The surface at stake here is a mixed one, part strand and part loop, where greasy side chains sit among both positive and negative charges. It belongs to a type I restriction enzyme HsdR N-terminal domain-containing protein from Chitinophagaceae, and the binder covering it is a nanobody, a single antibody domain that reaches its target mainly through three loops, CDR1, CDR2 and CDR3. Everything said here about structure or binding was computed, and nothing was measured.

Target sequence: MITINYPKFNFKIKEEKSKKLIFDEVRKLWVRLTPEEWVRQNFLQYLIQQKHYPASLIAVEKEIFIADVKKRCDIIIYKNSQPFIIVECKEMNVPINEKVINQILTYNQSLRVAILIITNGNSTFAYETLTQKTLTDIPEFNIA
Starting nanobody sequence: EVQLVESGGGLVQAGGSLRLSCVASGITLSNNVNAWYRQPPGNERDWVATIRGDEIRYADSVKGRFTVSRDNAKNTLYLQMNSLEPEDTATYYCWDLYAYIWGQGTLVTVSS

This is the structural model for those sequences.
Amino acid sequence: MITINYPKFNFKIKEEKSKKLIFDEVRKLWVRLTPEEWVRQNFLQYLIQQKHYPASLIAVEKEIFIADVKKRCDIIIYKNSQPFIIVECKEMNVPINEKVINQILTYNQSLRVAILIITNGNSTFAYETLTQKTLTDIPEFNIA
Amino acid sequence: EVQLVESGGGLVQAGGSLRLSCVASGITLSNNVNAWYRQPPGNERDWVATIRGDEIRYADSVKGRFTVSRDNAKNTLYLQMNSLEPEDTATYYCWDLYAYIWGQGTLVTVSS
């Protein structure tokens, strides 16, 4: 398990009709600020600002098709026009245990991405699919 | 800028051996995860072997016959193929996981 110490990112947050909204810099729109959305937005900024993933290569809450099966992914990072990393976001109170990890690994095995990530903000699991290894850190975006 | 260039393919009789090379430029192989894949005529690419540091894994179909090695000084990945069978006929590709790129491939033809 990886523990990420999130820096204090500068989010745009507003309140409309007694509901908090947060601006998603990737999708360029305001979304409801829920506990899961807070985890997603912090992880997005972590990827962009700390790990240097270009925002233009990131899709959020996007549907993709694998052998005619539709799947909605919380965060997809692309490289060379292909899905490179997939991230599943949970709210902080949802534990990331062995059962949850195994379900997500099985469900996503057909995607053939390099790294599968599950995060709830407190704990992060990262799996390198080709080597079947659990990672100790999220890799930086390496452009040659 | 980043390139993987495979070489060493050719025609060989069953039971023979070939050594494939994959030369990398623009990246350093020793810090990365590399793999060999192969694509038989008319089929999808199949995983052959993976190297991460000193840890190497092989597909069951090649285990004991194929050996992966890496020369860090030459930034080159090797695939030694022994006891070749006609079923090993394929275009062999080098893959770098984090650069997320393929080489151009090198054709291996094993005649019976």

Residues are numbered sequentially along each chain, not by an antibody scheme. In the starting model, the binder's CDR3 lay against target residues Lys79 to Phe84, Ile115 and Glu128, while CDR2 faced Glu128 to Lys133 and CDR1 touched Thr131 and Ala144. Each variant was built from the best design so far and replaced it only if it was predicted to be better.

The first variant, Y98F/Y100A, changed two CDR3 tyrosines. Tyr98 packed against the target's Ile115, Glu128 and Pro139 and hydrogen-bonded to Glu128, while its backbone bonded to Lys79. Tyr100 lay against Lys79, Gln82, Pro83 and Phe84, with further hydrogen bonds to Asn80 and Pro83. The pair brought a large predicted loss, and the model no longer placed the binder with confidence. Both replacements removed a hydroxyl group, which may have mattered, but the two effects cannot be separated. The starting design stayed in place.

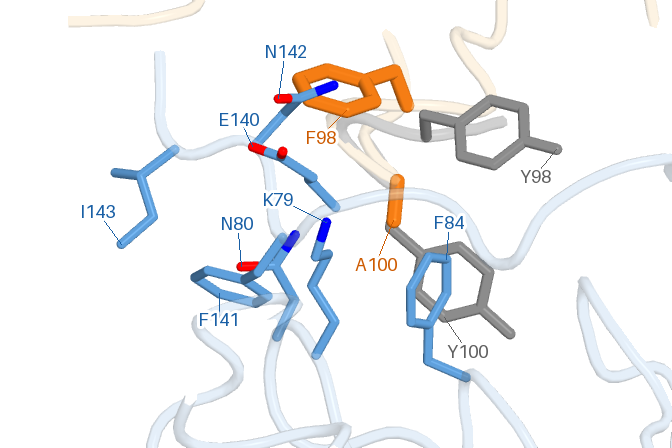
Y98F/Y100A laid onto the earlier design's pose, with old side chains gray, new ones orange and target residues including Lys79, Asn80 and Phe84 blue. The close-ups each come from a single predicted structure, whose polar contacts are dashed; the description keeps to bonds found in a majority of the models.

The next variant, I27L, worked in CDR1, where Ile27 packed against the target's Ala144. The replacement was predicted to be harmless, with no real change in either direction, so it was not carried forward. Leu27 only grazed Ala144. Since the two side chains are alike in size and greasiness, a near-tie is unsurprising, and this contact probably contributed little.

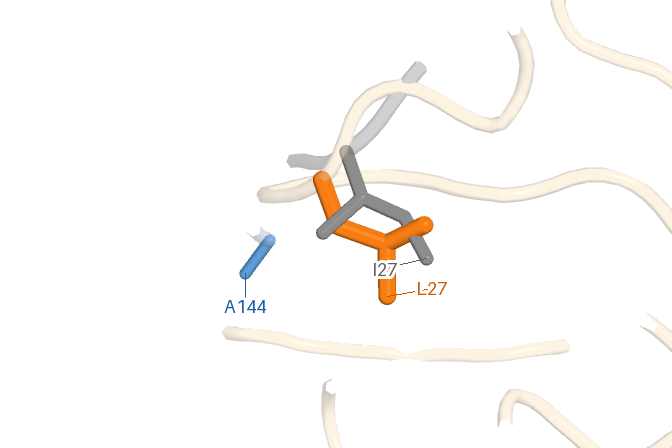
I27L beside target residue Ala144.

R52D/R57I altered two CDR2 arginines. Arg52 formed a salt bridge with the target's Glu128 and packed against Thr131 and Lys133, whereas Arg57 made only marginal contact with Leu130, Thr131 and Gln132. The variant is computed to be strongly unfavorable, and its placement on the target became unreliable. Asp52 would put a negative charge where a positive one had paired with Glu128, a likely problem, though the share owed to R57I is unknown. The best design so far was unchanged.

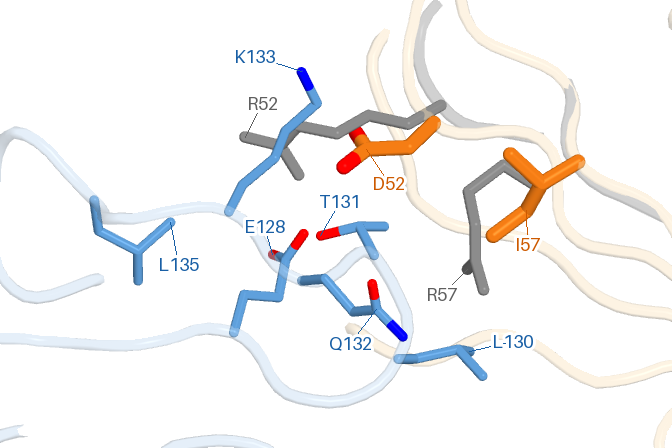
R52D/R57I laid onto the earlier design's pose, near target residues Glu128, Thr131 and Lys133.

Y98L then tested Tyr98 by itself, with the contacts to Ile115, Glu128, Pro139 and Lys79 described above. This single replacement was predicted to impair binding severely, and no dependable pose emerged. Leucine is greasy but has neither an aromatic ring nor a hydroxyl group, so it could not replace the side-chain hydrogen bond to Glu128. Tyr98 was kept.

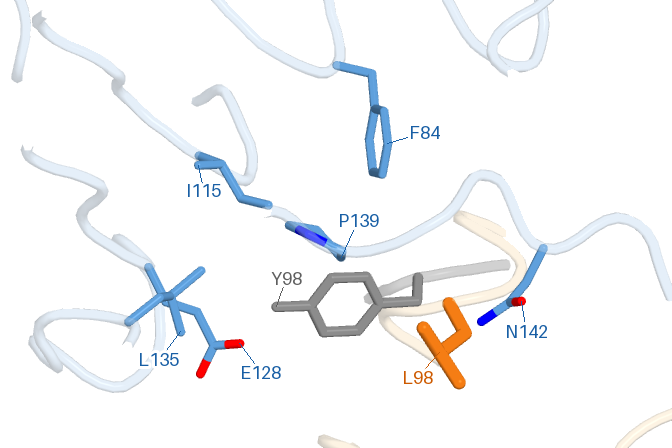
Y98L laid onto the earlier design's pose, near target residues Phe84, Ile115 and Glu128.

Y98L/I101E paired that same leucine with a change at Ile101, a CDR3 residue that did little more than brush the target's Asn80. The result was again a large predicted loss without a trustworthy pose. Y98L had already been costly alone, and adding Glu101 did not rescue it. What I101E does on its own remains unknown, and the best design so far stood.

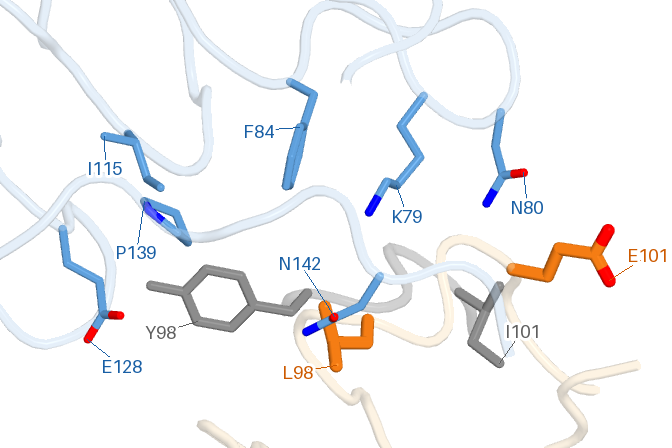
Y98L/I101E laid onto the earlier design's pose, near target residues Asn80, Ile115 and Glu128.

V33P returned to CDR1, where Val33 packed against the target's Thr131. Here there was a clear predicted gain, and the variant became the best design so far. Pro33 kept the contact with Thr131. Around it, Ala35 and Tyr37 now reached Leu130 and Tyr98 reached Phe84, while Ile27 lost Ala144 and Arg52 lost its packing on Lys133. Proline is more rigid than valine and may have steadied the loop, though the contacts cannot prove it.

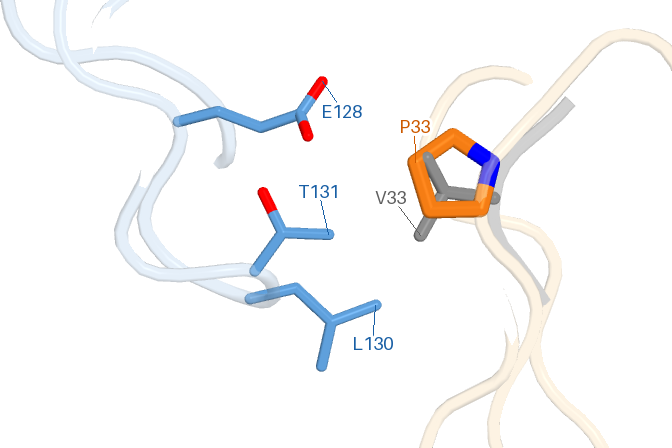
V33P near target residues Glu128, Leu130 and Thr131.

Y98W went back to Tyr98, which now packed against Phe84 as well as Ile115, Glu128 and Pro139, and kept its hydrogen bonds to Lys79 and Glu128. The replacement is computed to be highly unfavorable, and the pose was lost. Tryptophan is aromatic too, but it is larger and lacks tyrosine's hydroxyl group, so an aromatic ring alone appears not to be enough. The proline variant remained the best.

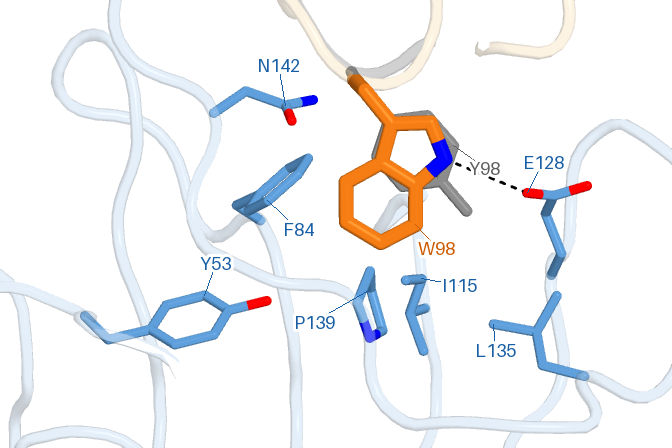
Y98W near target residues Phe84, Ile115 and Glu128.

Y98F/I101K kept the ring at position 98 without its hydroxyl group, and swapped Ile101, still a marginal neighbor of Asn80, for a positively charged lysine. Together they were predicted to be very harmful, again with no convincing placement. The missing hydroxyl group is a plausible cause, but phenylalanine was not tried alone, so I101K may share the blame. Neither replacement was kept.

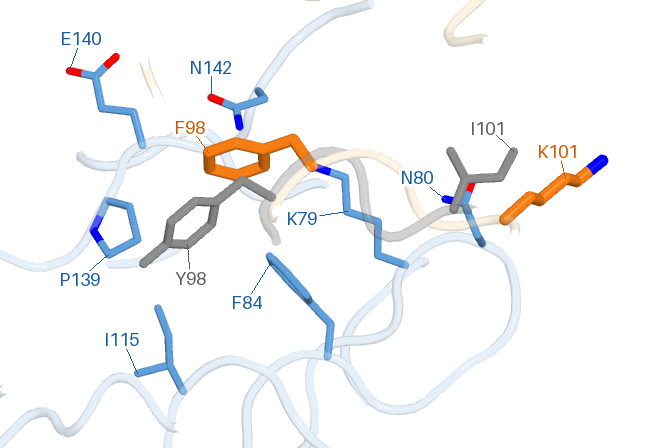
Y98F/I101K laid onto the earlier design's pose, near target residues Asn80, Phe84 and Ile115.

T50Y/R52K changed two CDR2 positions. Thr50 packed against the target's Leu130, and Arg52 held its salt bridge with Glu128 while touching Thr131. The pair was predicted to improve binding plainly, and both replacements were carried forward. Tyr50 covered Thr131 as well as Leu130, and Lys52 preserved the salt bridge and the Thr131 contact. The larger tyrosine offers more surface for packing, which may explain the gain, though neither change was tested separately.

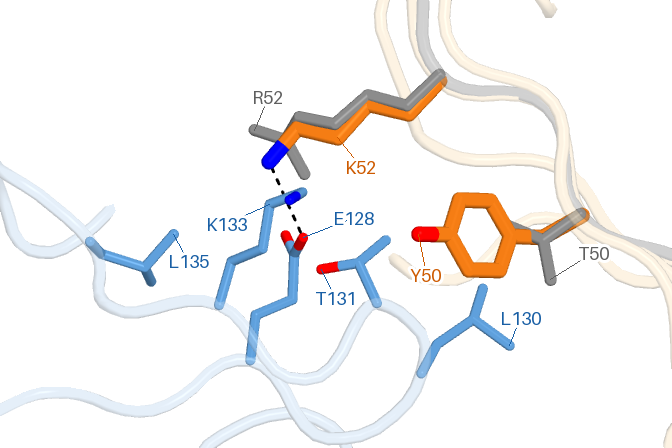
T50Y/R52K near target residues Glu128, Leu130 and Thr131.

Y98M, made in this new best design, replaced a Tyr98 that packed against Phe84, Ile115 and Glu128 and still hydrogen-bonded to Lys79 and Glu128. A heavy predicted loss followed, and the binder's position could no longer be trusted. Methionine is long and greasy but has no ring or hydroxyl group, so length and greasiness seem a poor substitute here. The design went back to tyrosine.

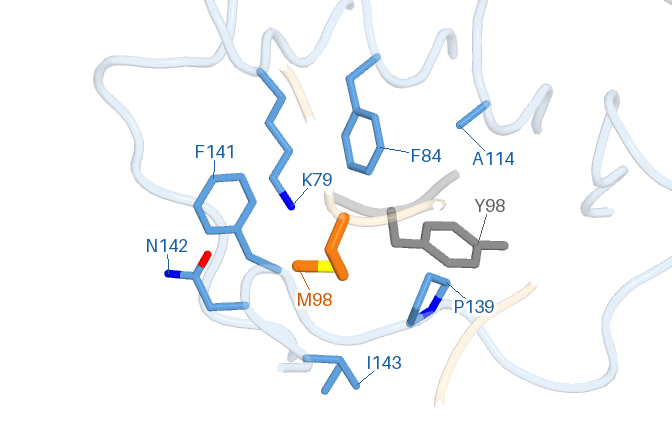
Y98M laid onto the earlier design's pose, near target residues Lys79, Phe84 and Ala114.

Y98L was then repeated in the improved design, against the same Tyr98 contacts. It was predicted to be just as plainly harmful as before, a large setback with no reliable pose. The gains in CDR1 and CDR2 had not made leucine acceptable, which suggests that the need for tyrosine did not depend on the earlier background. The best design so far was untouched.

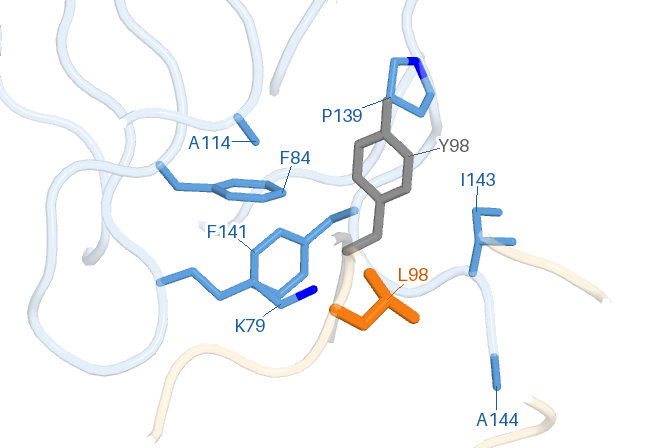
Y98L laid onto the earlier design's pose, near target residues Lys79, Phe84 and Ala114.

K52Y/Y100I joined CDR2 and CDR3. Lys52 paired with Glu128 and packed against Thr131. Tyr100 packed against Lys79, Gln82, Pro83, Phe84 and Ala114, and its side chain hydrogen-bonded to the backbone of Pro83 and Arg112. The variant is computed to be sharply unfavorable, with no settled pose. It gave up a positive charge facing Glu128 and a hydroxyl group in CDR3, and either could have hurt. Both original residues stayed.

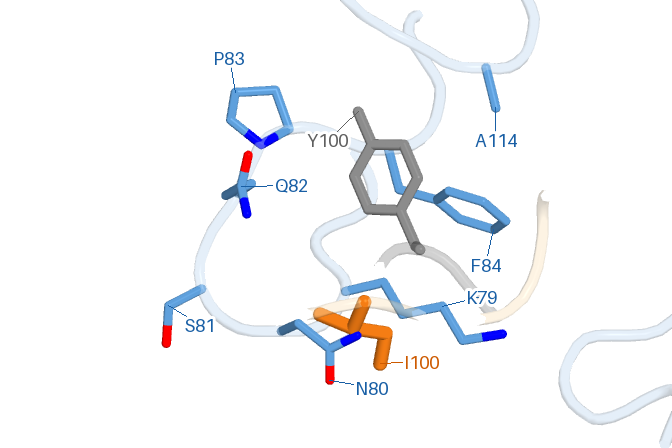
Y100I laid onto the earlier design's pose, near target residues Gln82, Pro83 and Phe84.

Y100V examined Tyr100 alone, with the same contacts. Binding was predicted to be greatly impaired, but this time the model still offered a pose to inspect. Val100 kept its packing on Lys79, Gln82 and Phe84 and its backbone bond to Asn80, and added one to Gln82. It lost Pro83, Ala114 and both side-chain hydrogen bonds. Elsewhere, the backbone of Arg45 gained a bond to Arg112, while Asn31 lost one to Ala144. Valine is smaller and has no hydroxyl group, which fits the losses. Tyr100 was retained.

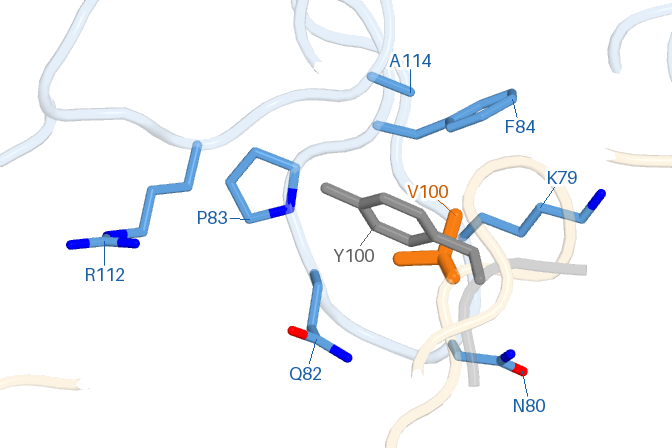
Y100V near target residues Pro83, Phe84 and Arg112.

E55I/A99P touched CDR2 and CDR3. Glu55 formed a salt bridge with the target's Lys133, and the backbone of Ala99 hydrogen-bonded to Asn80. The pair was predicted to be severely harmful, and the pose dissolved. Isoleucine has no charge to offer Lys133, but proline also changes the backbone, so the cause remains shared. Neither was adopted.

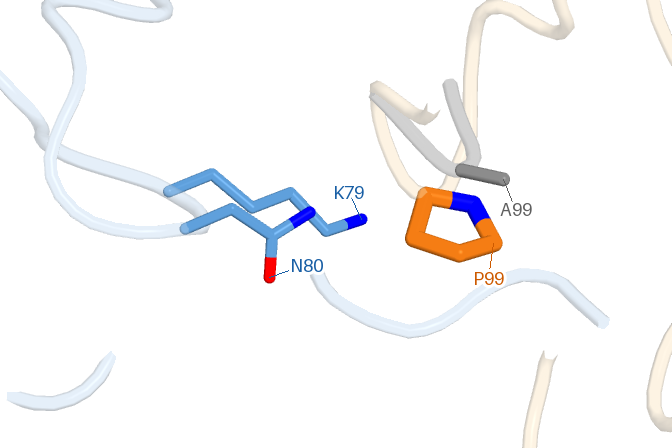
A99P laid onto the earlier design's pose, near target residues Lys79 and Asn80.

E55D/I101S kept a negative charge opposite Lys133 but on a shorter side chain, and put a small polar serine in place of Ile101, which barely met Asn80. This too meant a large predicted loss and an uncertain placement. Aspartate's shorter reach may have weakened the pairing, although I101S could have contributed. The best design so far held.

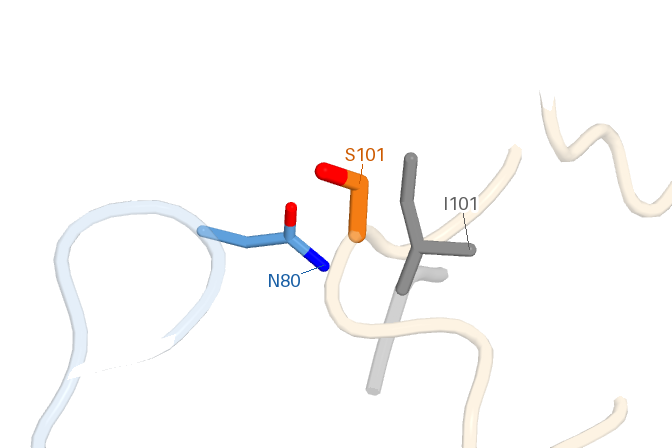
I101S laid onto the earlier design's pose, near target residue Asn80.

E55L/L97P removed Glu55, the partner of Lys133, along with Leu97, a CDR3 residue packed against Ala114, Glu128 and Leu130. The combination was predicted to impair binding badly, and the model found no firm pose. Leucine cannot form the salt bridge, while L97P gave up a flexible greasy side chain, so again the two cannot be told apart. Both were dropped.

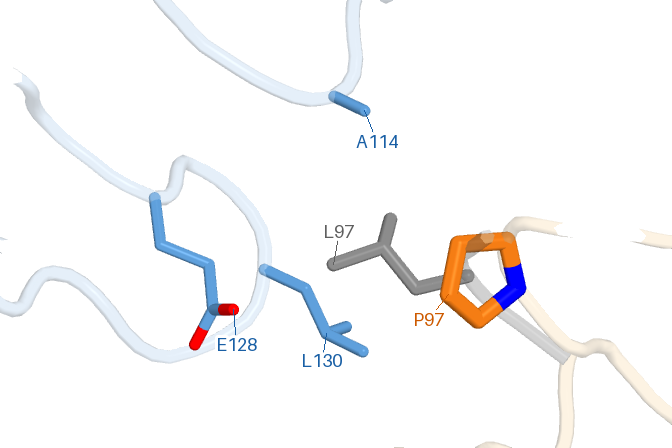
L97P laid onto the earlier design's pose, near target residues Ala114, Glu128 and Leu130.

E55W tested position 55 alone, exchanging the glutamate that paired with Lys133 for a large aromatic residue. It is computed to be deeply unfavorable, with the pose lost once more. Tryptophan is bulky and uncharged, so it could not replace the salt bridge, a likely reason for the loss. Glu55 stayed.

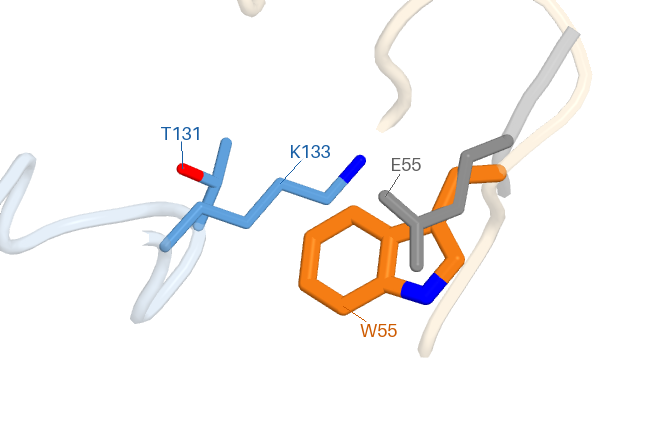
E55W near target residues Thr131 and Lys133.

P33T revisited the CDR1 proline, which packed against Thr131. The replacement was predicted to be harmful, a plain loss rather than a collapse. Thr33 made only faint contact with Glu128, Leu130 and Thr131. Trp47 gained Leu130, and Lys52 shifted its packing from Thr131 to Glu128, but Ala35 lost Leu130 and Asn31 lost its hydrogen bond to the backbone of Ala144. Threonine is more polar than proline and may suit this spot less well. Pro33 remained.

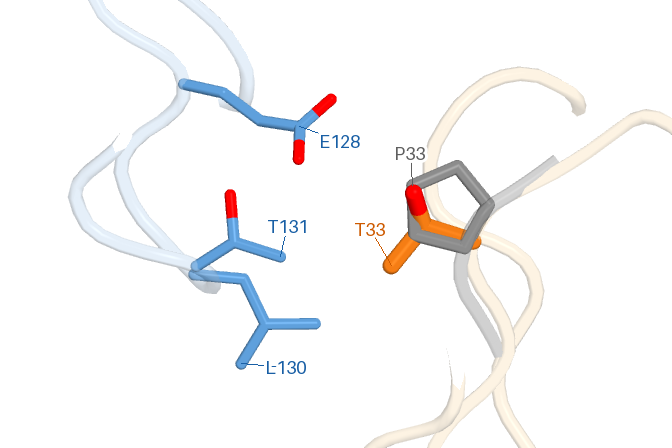
P33T near target residues Glu128, Leu130 and Thr131.

The overall best was therefore the design carrying V33P/T50Y/R52K, with a large predicted gain over the start and a confidently modelled interface.

Final nanobody sequence: EVQLVESGGGLVQAGGSLRLSCVASGITLSNNPNAWYRQPPGNERDWVAYIKGDEIRYADSVKGRFTVSRDNAKNTLYLQMNSLEPEDTATYYCWDLYAYIWGQGTLVTVSS

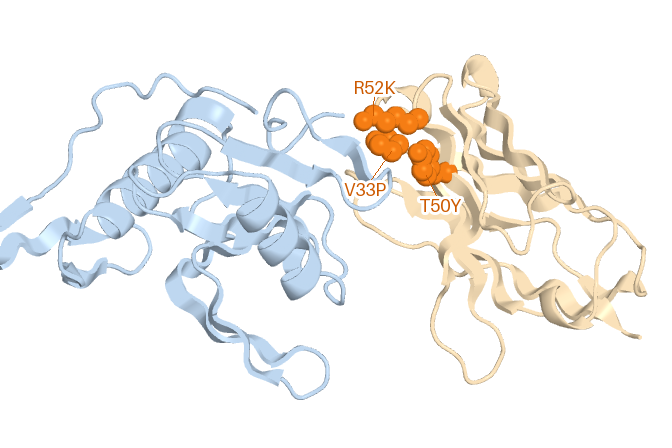
The whole final complex, with the target pale blue, the binder pale orange and the side chains that differ from the start shown as orange spheres.

For this target, the predictions favor a binder built around two CDR3 tyrosines. Tyr98 serves Phe84, Ile115 and Glu128, and leucine, methionine and tryptophan each failed there in the model when tried alone. Tyr100 serves the stretch from Lys79 to Phe84 plus Ala114 and Arg112, and valine alone was a large predicted loss. Both positions seem to want an aromatic side chain that also carries a hydroxyl group.

CDR2 is favored to supply charge and cover. Position 55 wants a glutamate facing Lys133. Tryptophan failed there alone, while the evidence against isoleucine, leucine and aspartate came with other changes. Position 52 appears to want a positive charge facing Glu128, and Tyr50 beside it is favored for covering Leu130 and Thr131, though that gain came from T50Y and R52K together. In CDR1, proline at position 33 was predicted to be better than either valine or threonine, while position 27 tolerated a similar greasy residue.

What the predictions advise against is trimming the CDR3 tyrosines, removing the charge at position 55, or placing a negative charge opposite Glu128, this last with less certainty. Leu97 and Ala99 are best left alone for now, since their replacements were tested only alongside changes at Glu55. Ile101 is an open question, because it never changed by itself.